Substitutions in a nanobody against YlxQ

The target is the putative ribosomal protein YlxQ from Bacillota: MIGLAIKAGAAATGTAGCITKIKNNRIMLVFMADDCSKNTREKILSAVKNKNIEISEMFSKEQLGSIIGKEEISVIGISDKNFAKGISDKITEEN

The starting nanobody, numbered sequentially rather than by an antibody scheme, is: DVQLQASGGGSVQAGGSLRLSCVASQNIRLMLKVGWYRQVPGSQRERVALIVTGIIRYAGSVEGRFTISRDNAKNSIYLQMNNLKPEDSAVYYCRARGRRDYWGQGTQVTVSS

Here is the predicted structure of the unmutated complex.
């Protein structure tokens, strides 16, 4: 589901790209790797602090990276409401 | 490691209300999936109410009667249970899932006729 959002242009990848869209209120859901650097973590948490944006630490850097065809990545942001809903549905099905 | 402490269970008569609380030892906001499950002895544990990536979902049997909420400042998840029925009697477990899966110890809810 995340990979489909990226192909459709409904996602931002990487710390700087995500922060830009977070500040412009264009991100619905953020996946931040649970093993990202403390600098990255501070930047993302600061960017979402006063915003109504959902953030999650479900994946490692390697797991997020594999979704987009890279070795690793620290942050992926979902910028489309329907893709965010579809991702939520998939996670719910895992029970 | 995250530790979850469930509380708020007890005995009530049918039609009554209870509010369950679950306090997490760490930041609950970062948990992808949080919620409440329940189990009657001899049966499988069933989902009651979830917040998954900020989207709330209820089992059909409790929708309209139960309300789940999350307070990130208090690292807590709540379940407000109204219009309780005897079939709601169970041990209620809170859950928080991020990269790892954490469960509370359970709190007993008993609803008498």
């Amino acid at each position: 589901m995340i990979g489909l959002a990226i192909k459709a242009g409904a996602a931002a990848t990487g710390t700087a790209g995500c922060i830009t869209k977070i500040k412009n209120n264009r991100i619905m859901l953020v996946f931040m790797a649970d093993d990202c650097s403390k600098n990255t973590r501070e930047k993302i948490l600061s960017a979402v602090k006063n915003k109504n944006i959902e953030i999650s630490e479900m994946f490692s850097k390697e797991q997020l990276g594999s979704i987009i065809g890279k070795e690793e990545i620290s942050v992926i942001g979902i910028s489309d409401k329907n893709f965010a809903k579809g991702i939520s549905d998939k996670i719910t099905e895992e029970n | 490691d995250v530790q979850l402490q469930a509380s708020g269970g007890g005995s009530v008569q049918a039609g009554g209300s209870l509010r369950l609380s679950c306090v997490a030892s760490q930041n609950i906001r970062l948990m992808l999936k949080v919620g409440w499950y329940r189990q009657v002895p001899g049966s499988q544990r069933e989902r009651v109410a979830l917040i998954v990536t900020g989207i709330i979902r209820y089992a059909g049997s409790v929708e309209g009667r139960f309300t789940i909420s999350r307070d990130n400042a208090k690292n807590s998840i709540y379940l407000q249970m109204n219009n309780l029925k005897p079939e709601d009697s169970a041990v209620y477990y809170c859950r928080a899932r991020g990269r790892r899966d954490y469960w509370g110890q359970g709190t007993q809810v008993t609803v008498s006729s």

All structures and effects on binding described here are computer predictions, not laboratory measurements.

Q: The first step is K33L/I55Y. Binder K33 in CDR1 hydrogen-bonds to the backbone of target I91, and binder I55 in CDR2 lies against target K85 and S88. How is predicted binding affected?

A: Positively, and by a wide margin. L33 rests on target N95, while Y55 keeps both old contacts and adds target A84. Binder Y37, R95 and R97 gain hydrogen bonds to target N95, though R29 and T53 each lose one elsewhere. The broad ring probably covers the helix better, but the two substitutions share the credit. This becomes the working design.

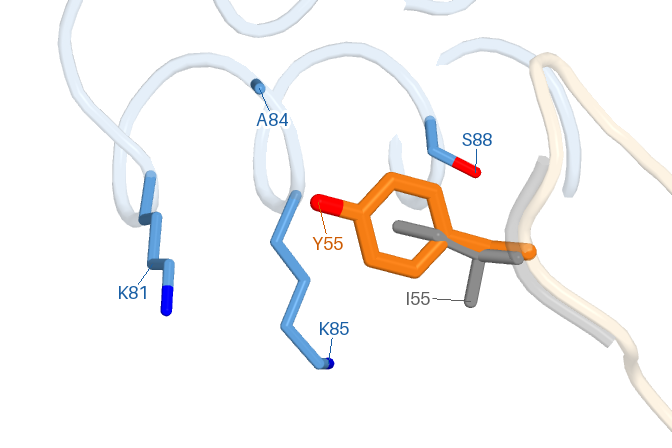
I55Y beside target K81, A84, K85 and S88, with the old side chain gray, the new one orange and the target's residues blue. Dashes in these pictures mark polar contacts in a single prediction; the description keeps to bonds found in a majority of the models.

Q: Binder L30 in CDR1 touches target I55 and E57, T53 in CDR2 touches target L29, and R99 in CDR3 forms a salt bridge with target D34. Does L30F/T53P/R99K reduce modelled binding?

A: No, it holds about level. The binder shifts, and P53 gains a backbone hydrogen bond to target S88. F30 keeps its packing but loses a backbone bond to target E57, which K99 only grazes, leaving the salt bridge behind. Gains and losses may cancel, and the working design stays.

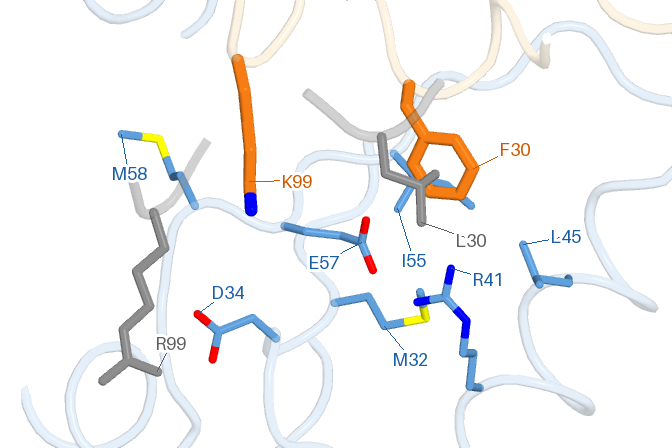
L30F and R99K with target D34, I55 and E57.

Q: Binder R29 in CDR1 brushes target L45 and I55, R95 in CDR3 hydrogen-bonds to target N95, and R99 pairs with target D34. Would you expect R29I/R95Y/R99T to help engagement?

A: No, it should hinder it. I29 and Y95 hardly reach the target, and T99 touches target D34 and M58 without a charge to offer. Giving up a hydrogen bond and a salt bridge for so little packing is the likely cost, and the variant is dropped.

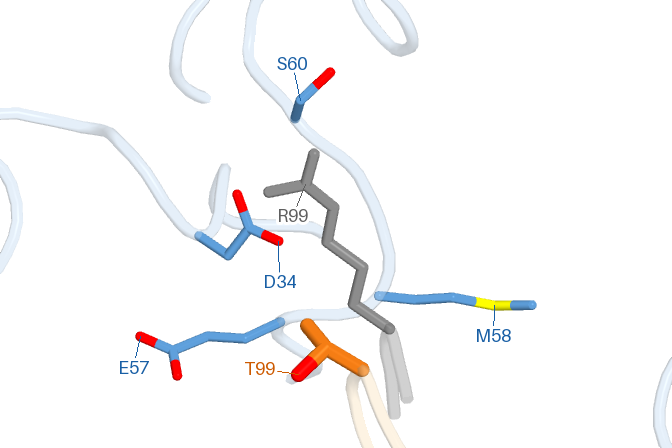
R99T with target D34, E57, M58 and S60.

Q: Binder L33 rests on target N95, Y55 covers target A84, K85 and S88, and R99 pairs with target D34. In your view, does L33F/Y55D/R99A make the modelled binder stick better?

A: No, predicted binding gets worse. F33 adds target I91 and A99 makes a backbone bond to target E57, but the salt bridge goes and D55 scarcely meets the helix. A short acid seems a poor substitute for the ring, even near a lysine. Nothing is kept.

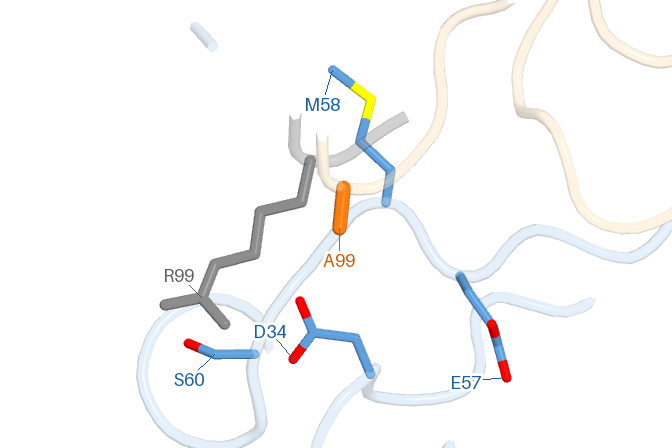
R99A with target D34, E57, M58 and S60.

Q: Binder R29 skims target L45 and I55, L33 touches target N95, and G54 in CDR2 just reaches target E54. Should R29M/L33S/G54E be expected to bind worse than the working design?

A: Yes, far worse, and it is discarded. The model cannot place this binder reliably, so there are no new contacts to read. Repulsion between the new glutamate and target E54 is one possibility, and loss of the leucine's nonpolar surface is another.

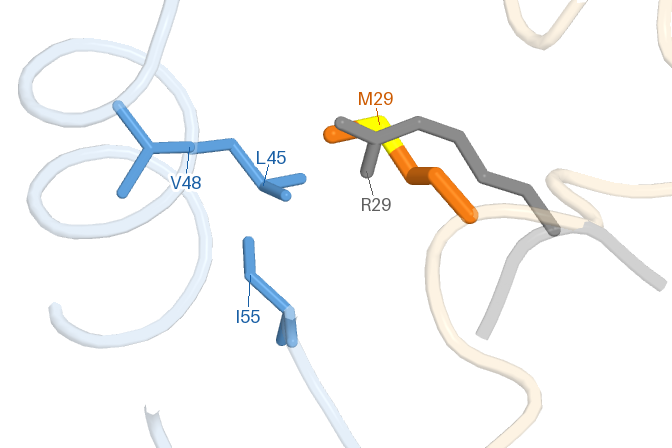
R29M with target L45, V48 and I55.

Q: Binder L30 lies on target I55 and E57, sharing a backbone bond with the latter, while G54 sits lightly by target E54. How is predicted binding affected by L30F/G54Q?

A: Negatively, so the working design stands. F30 keeps the old contacts and adds target L45, Q54 meets target E54, and binder Y55 loses target A84. With contacts mostly gained, they do not explain the decline.

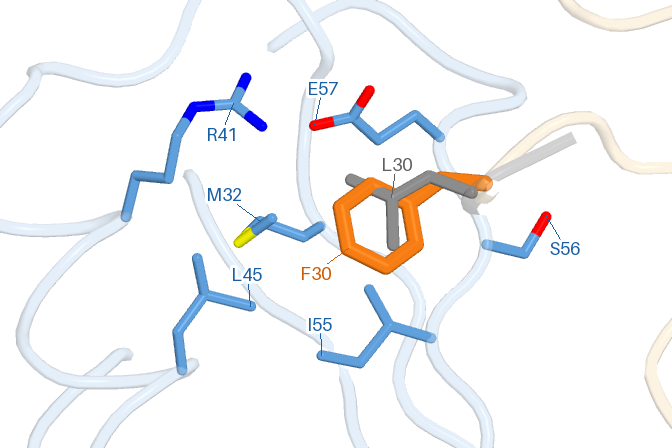
L30F with target R41, L45, I55 and E57.

Q: Binder R29 has only glancing contact with target L45 and I55, T53 touches target L29, and R99 pairs with target D34. Does R29V/T53P/R99K reduce computed binding?

A: No, it increases it. The binder shifts, and V29 both packs against target I55 and bonds to it backbone to backbone. P53 adds a backbone bond to target S88, K99 lies on target E57, and binder L32 trades target M58 for L29, E54 and S56.

T53P/R99K made little difference alongside L30F, which hints that valine matters here, perhaps because its branched side chain favors an extended backbone beside the target's strand. It is not tested alone, however. All three substitutions enter the working design.

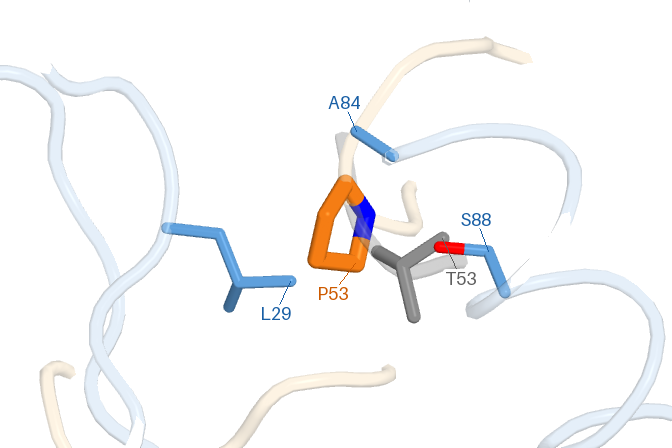
T53P with target L29, A84 and S88, the old binder laid onto the new pose.

Q: Binder L32 in CDR1 nestles against target L29, E54, I55 and S56, and L50 in CDR2 grazes target T92. R97 in CDR3 bonds to the backbone of target I91 and pairs with target E94. Would you expect L32R/L50Y/R97H to help engagement?

A: No, it should hinder it severely, and no dependable pose emerges. Arginine may fit badly in the leucine's snug site, while histidine, shorter and mostly uncharged, is unlikely to preserve the salt bridge. The variant is set aside.

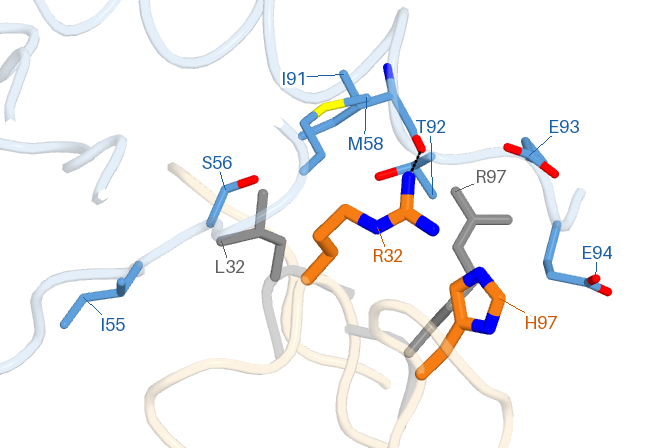
L32R and R97H with target I55, S56, I91 and E94.

Q: Binder Y55 now lies on target K85 and S88 and hydrogen-bonds to target D89 and T92, while R95 just reaches target N95. Would you say Y55E/R95N makes the modelled binder stick better?

A: No, predicted binding is much worse, and the placement is uncertain. Glutamate removes the ring and may bring a negative charge near target D89, a plausible double penalty. Neither substitution is kept.

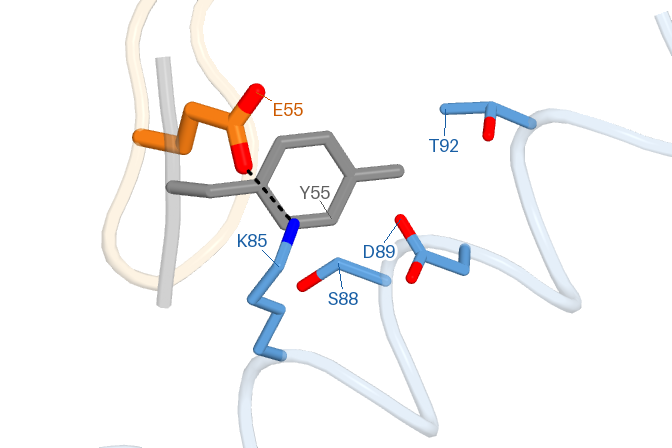
Y55E with target K85, S88, D89 and T92.

Q: Binder L32 sits on target L29 and E54 through S56, and R97 holds target I91 and E94. Should L32S/R97H be expected to bind worse than the working design?

A: Yes, far worse, with no trustworthy complex, so it is dropped. Serine probably leaves the leucine's space unfilled. Since R97H also accompanied L32R, though, the histidine could account for both results.

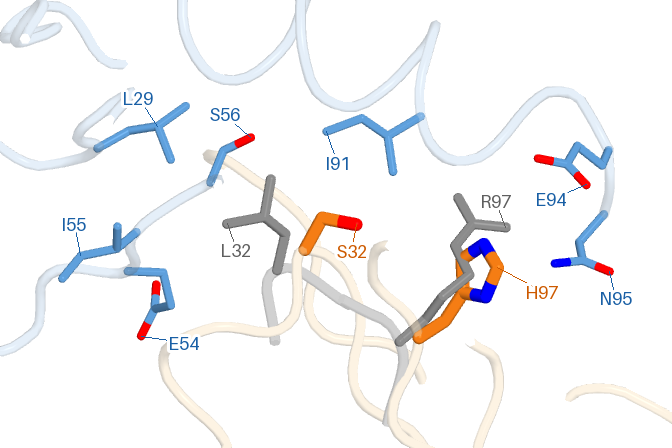
L32S and R97H with target L29, S56, I91 and E94, the variant laid onto the earlier design's pose.

Q: Binder V52 in CDR2 touches target S88 and T92, and R95 brushes target N95. How is predicted binding affected by V52Q/R95T?

A: Very negatively. Q52 hydrogen-bonds to target D89 and T92, but binder Y55 loses its bond to that threonine and its packing on target S88. T95 makes no lasting contact. The glutamine may compete with the tyrosine, a reminder that new hydrogen bonds need not be a net gain. The working design stays.

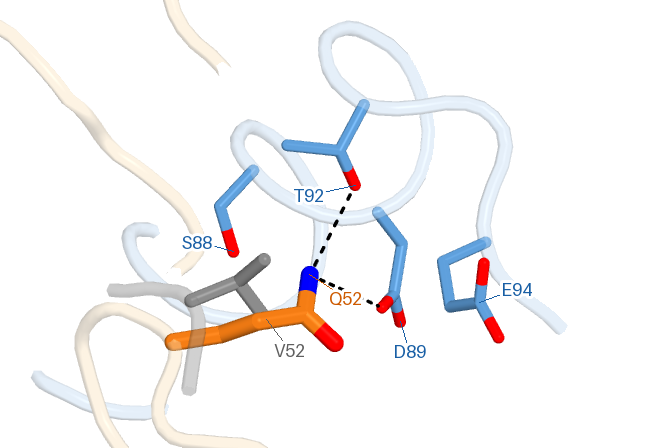
V52Q with target S88, D89, T92 and E94.

Q: Binder L32 lies against target L29 and E54 through S56, V52 against target S88 and T92, and R97 against target I91 and E94. Does L32F/V52Y/R97N reduce modelled binding?

A: Yes, sharply, and the model settles on no convincing arrangement. Two rings may crowd sites that held smaller side chains, and asparagine cannot form the salt bridge. The variant is discarded.

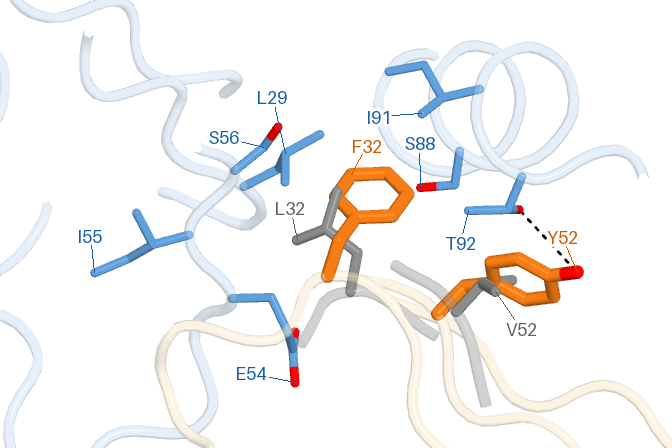
L32F and V52Y with target L29, S56, S88 and T92.

Q: Binder L30 touches target I55 and E57, L33 grazes target T92, and G54 lies loosely by target M28, K81, A84 and K85. Would you expect L30I/L33F/G54L to help engagement?

A: No, it should hinder it greatly. The binder moves, with F33 on target I91 and N95, L54 on target A84, and I30 keeping only target E57. Binder V29 loses its backbone bond, and binder L32 leaves target L29 and E54. Contact near the target's C-terminus seems to come at the expense of the strand, and nothing is kept.

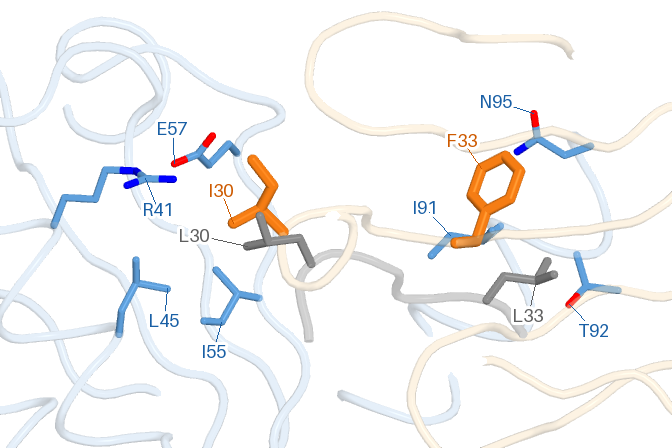
L30I and L33F with target I55, E57, I91 and N95.

Q: Binder L50 skims target T92, Y55 engages target K85, S88, D89 and T92, and R97 holds target I91 and E94. In your view, does L50Y/Y55Q/R97Y make the modelled binder stick better?

A: No, predicted binding is worse. Y50 meets target T92 and Y97 meets target I91 and N95, but Q55 hardly touches the helix and the salt bridge to target E94 goes. Binder L32 also loses target L29 and E54. The added contacts apparently cannot repay these losses, so the working design stands.

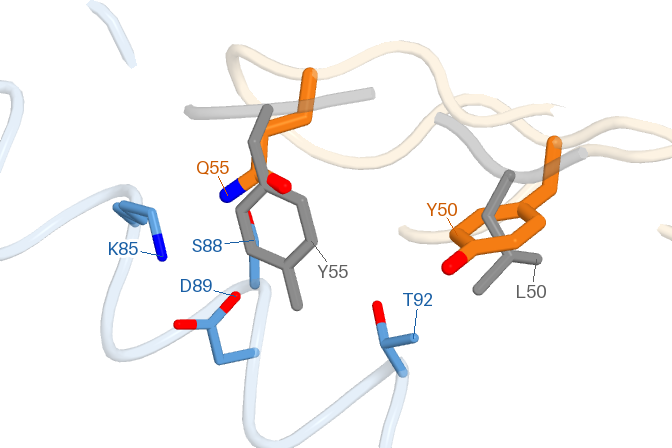
Y55Q and L50Y with target K85, S88, D89 and T92.

Q: Binder V29 packs and bonds with target I55, and L30 touches target I55 and E57. Should V29F/L30Y be expected to bind worse than the working design?

A: Yes, much worse, with no reliable pose, and it is dropped. Two adjacent rings may hold the loop away from the strand. Bulk at binder position 30 is not a sufficient explanation, since phenylalanine fitted there earlier.

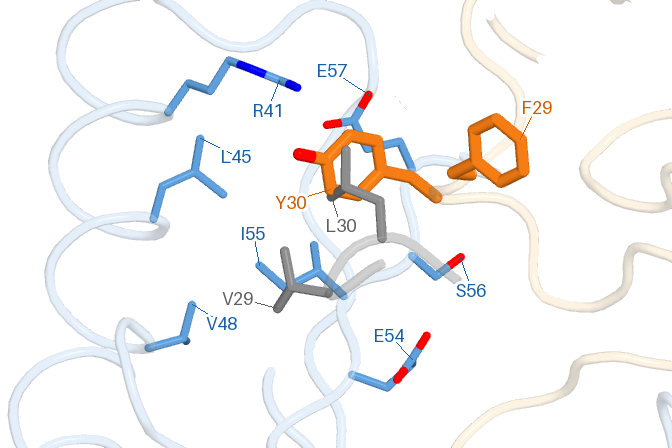
L30Y and V29F with target L45, V48, I55 and E57.

Q: Binder L30 rests on target I55 and E57, and K99 also lies on that glutamate. How is predicted binding affected by L30S/K99N?

A: Very negatively, and the binder's position becomes uncertain. Serine offers little nonpolar surface, and asparagine removes a positive charge near target D34 and E57. Either could be responsible, and neither is kept.

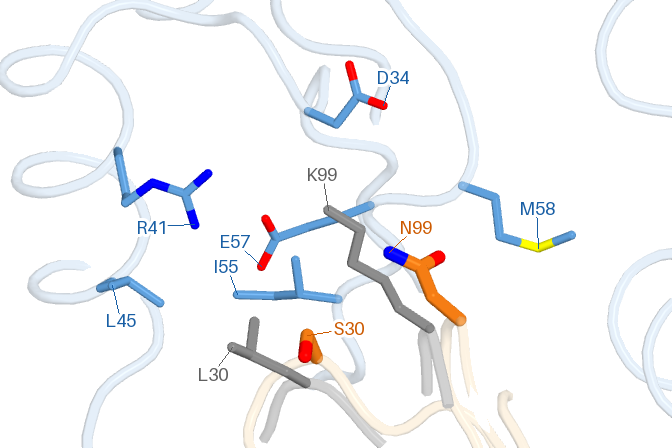
L30S and K99N with target D34, I55 and E57.

Q: Binder V29 pairs with target I55, L32 sits on target L29 and E54 through S56, and K99 touches target E57. Does V29I/L32Y/K99V reduce computed binding?

A: Yes, heavily, leaving no credible pose. Tyrosine may overfill the leucine's site, and valine gives up the lysine's charge. Even the modest V29I cannot be cleared of blame. The variant is set aside.

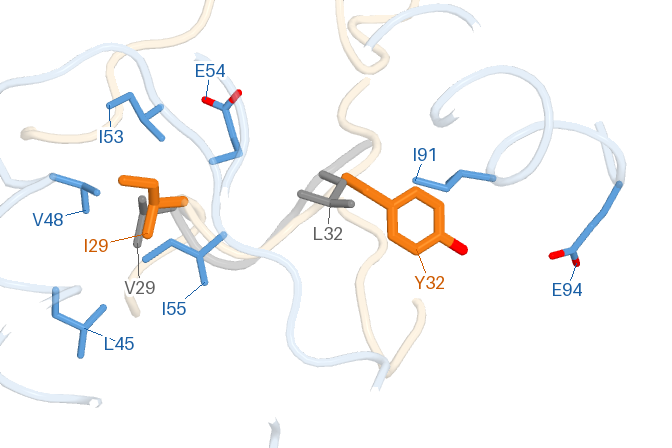
L32Y and V29I with target I53, E54, I55 and I91, the variant laid onto the earlier design's pose.

Q: Binder L32 contacts target L29, E54, I55 and S56, while Y55 spans target K85, S88, D89 and T92. Would you expect L32I/Y55S to help engagement?

A: No, it should hinder it badly. I32 reaches only target S56 and I91, and S55 merely brushes target K85, although binder R57 picks up target D89 and T92. Leucine's shape, as well as its greasiness, may matter, but the lost ring could equally explain the result. The working design stays.

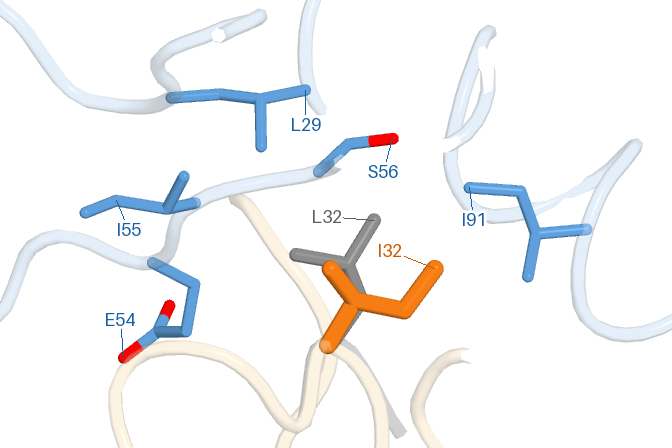
L32I with target L29, E54, I55, S56 and I91.

Q: Binder L30 touches target I55 and E57, and G54 lies loosely by target M28, K81, A84 and K85. Would you say L30F/G54Q makes the current working design stick better in the model?

A: Yes, predicted binding improves, and both substitutions are kept. F30 adds target R41 and L45, Q54 packs against target M28, A84 and K85, and binder Y55 gains bonds to the backbone of target S88 and D89. The same pair was unfavorable before R29V/T53P/R99K. The shifted pose probably gives these longer side chains more useful surfaces to reach, with the glutamine now against a helix instead of target E54.

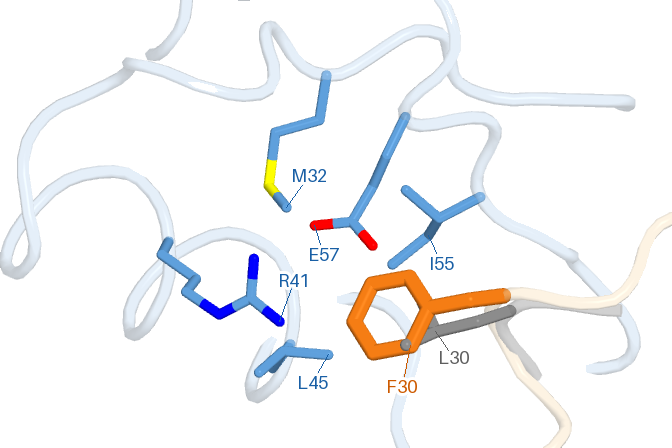
L30F with target M32, R41, L45, I55 and E57.

That last design is the best overall. It carries R29V/L30F/K33L/T53P/G54Q/I55Y/R99K and is predicted, with a confident interface, to bind far better than the start. Its sequence is: DVQLQASGGGSVQAGGSLRLSCVASQNIVFMLLVGWYRQVPGSQRERVALIVPQYIRYAGSVEGRFTISRDNAKNSIYLQMNNLKPEDSAVYYCRARGKRDYWGQGTQVTVSS

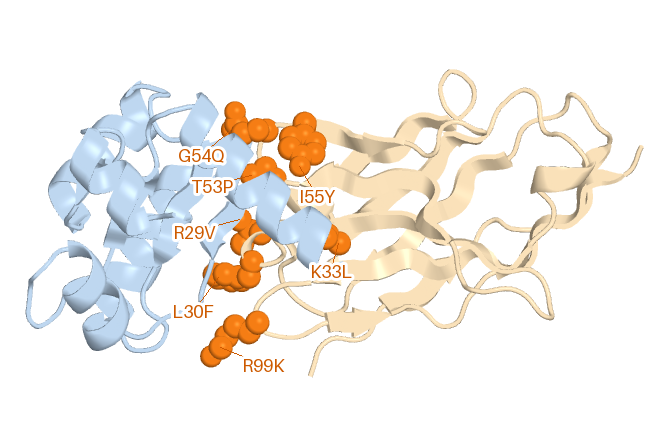
The whole final complex, with the target pale blue, the binder pale orange and the side chains that differ from the start as orange spheres.

Q: What does this target want from a binder?

A: The predictions favor a nonpolar CDR1 along the target's strand at E54 to S56. Binder V29 pairs with the backbone of target I55, F30 reaches target R41 and L45, L32 fits between the strand and target I91, and L33 also touches that isoleucine. On the target's helix around S88, they favor a compact V52, a neutral Q54, and Y55, which both packs and hydrogen-bonds. The proline at binder position 53 belongs to the favored combination, though its own contribution is unclear.

Positive charges suit the acidic residues around these patches: binder R70 in the framework pairs with target E54, R97 with target E94, and K99 with target D34. Binder R95 adds a hydrogen bond to target N95.

The predictions argue against replacing binder L32 or Y55, enlarging V52, putting acids at binder positions 54 or 55, or removing the basic side chains at 95, 97 and 99. Because substitutions always came in groups, these are patterns rather than isolated effects, and a pair that is unfavorable in one pose can be favorable in another.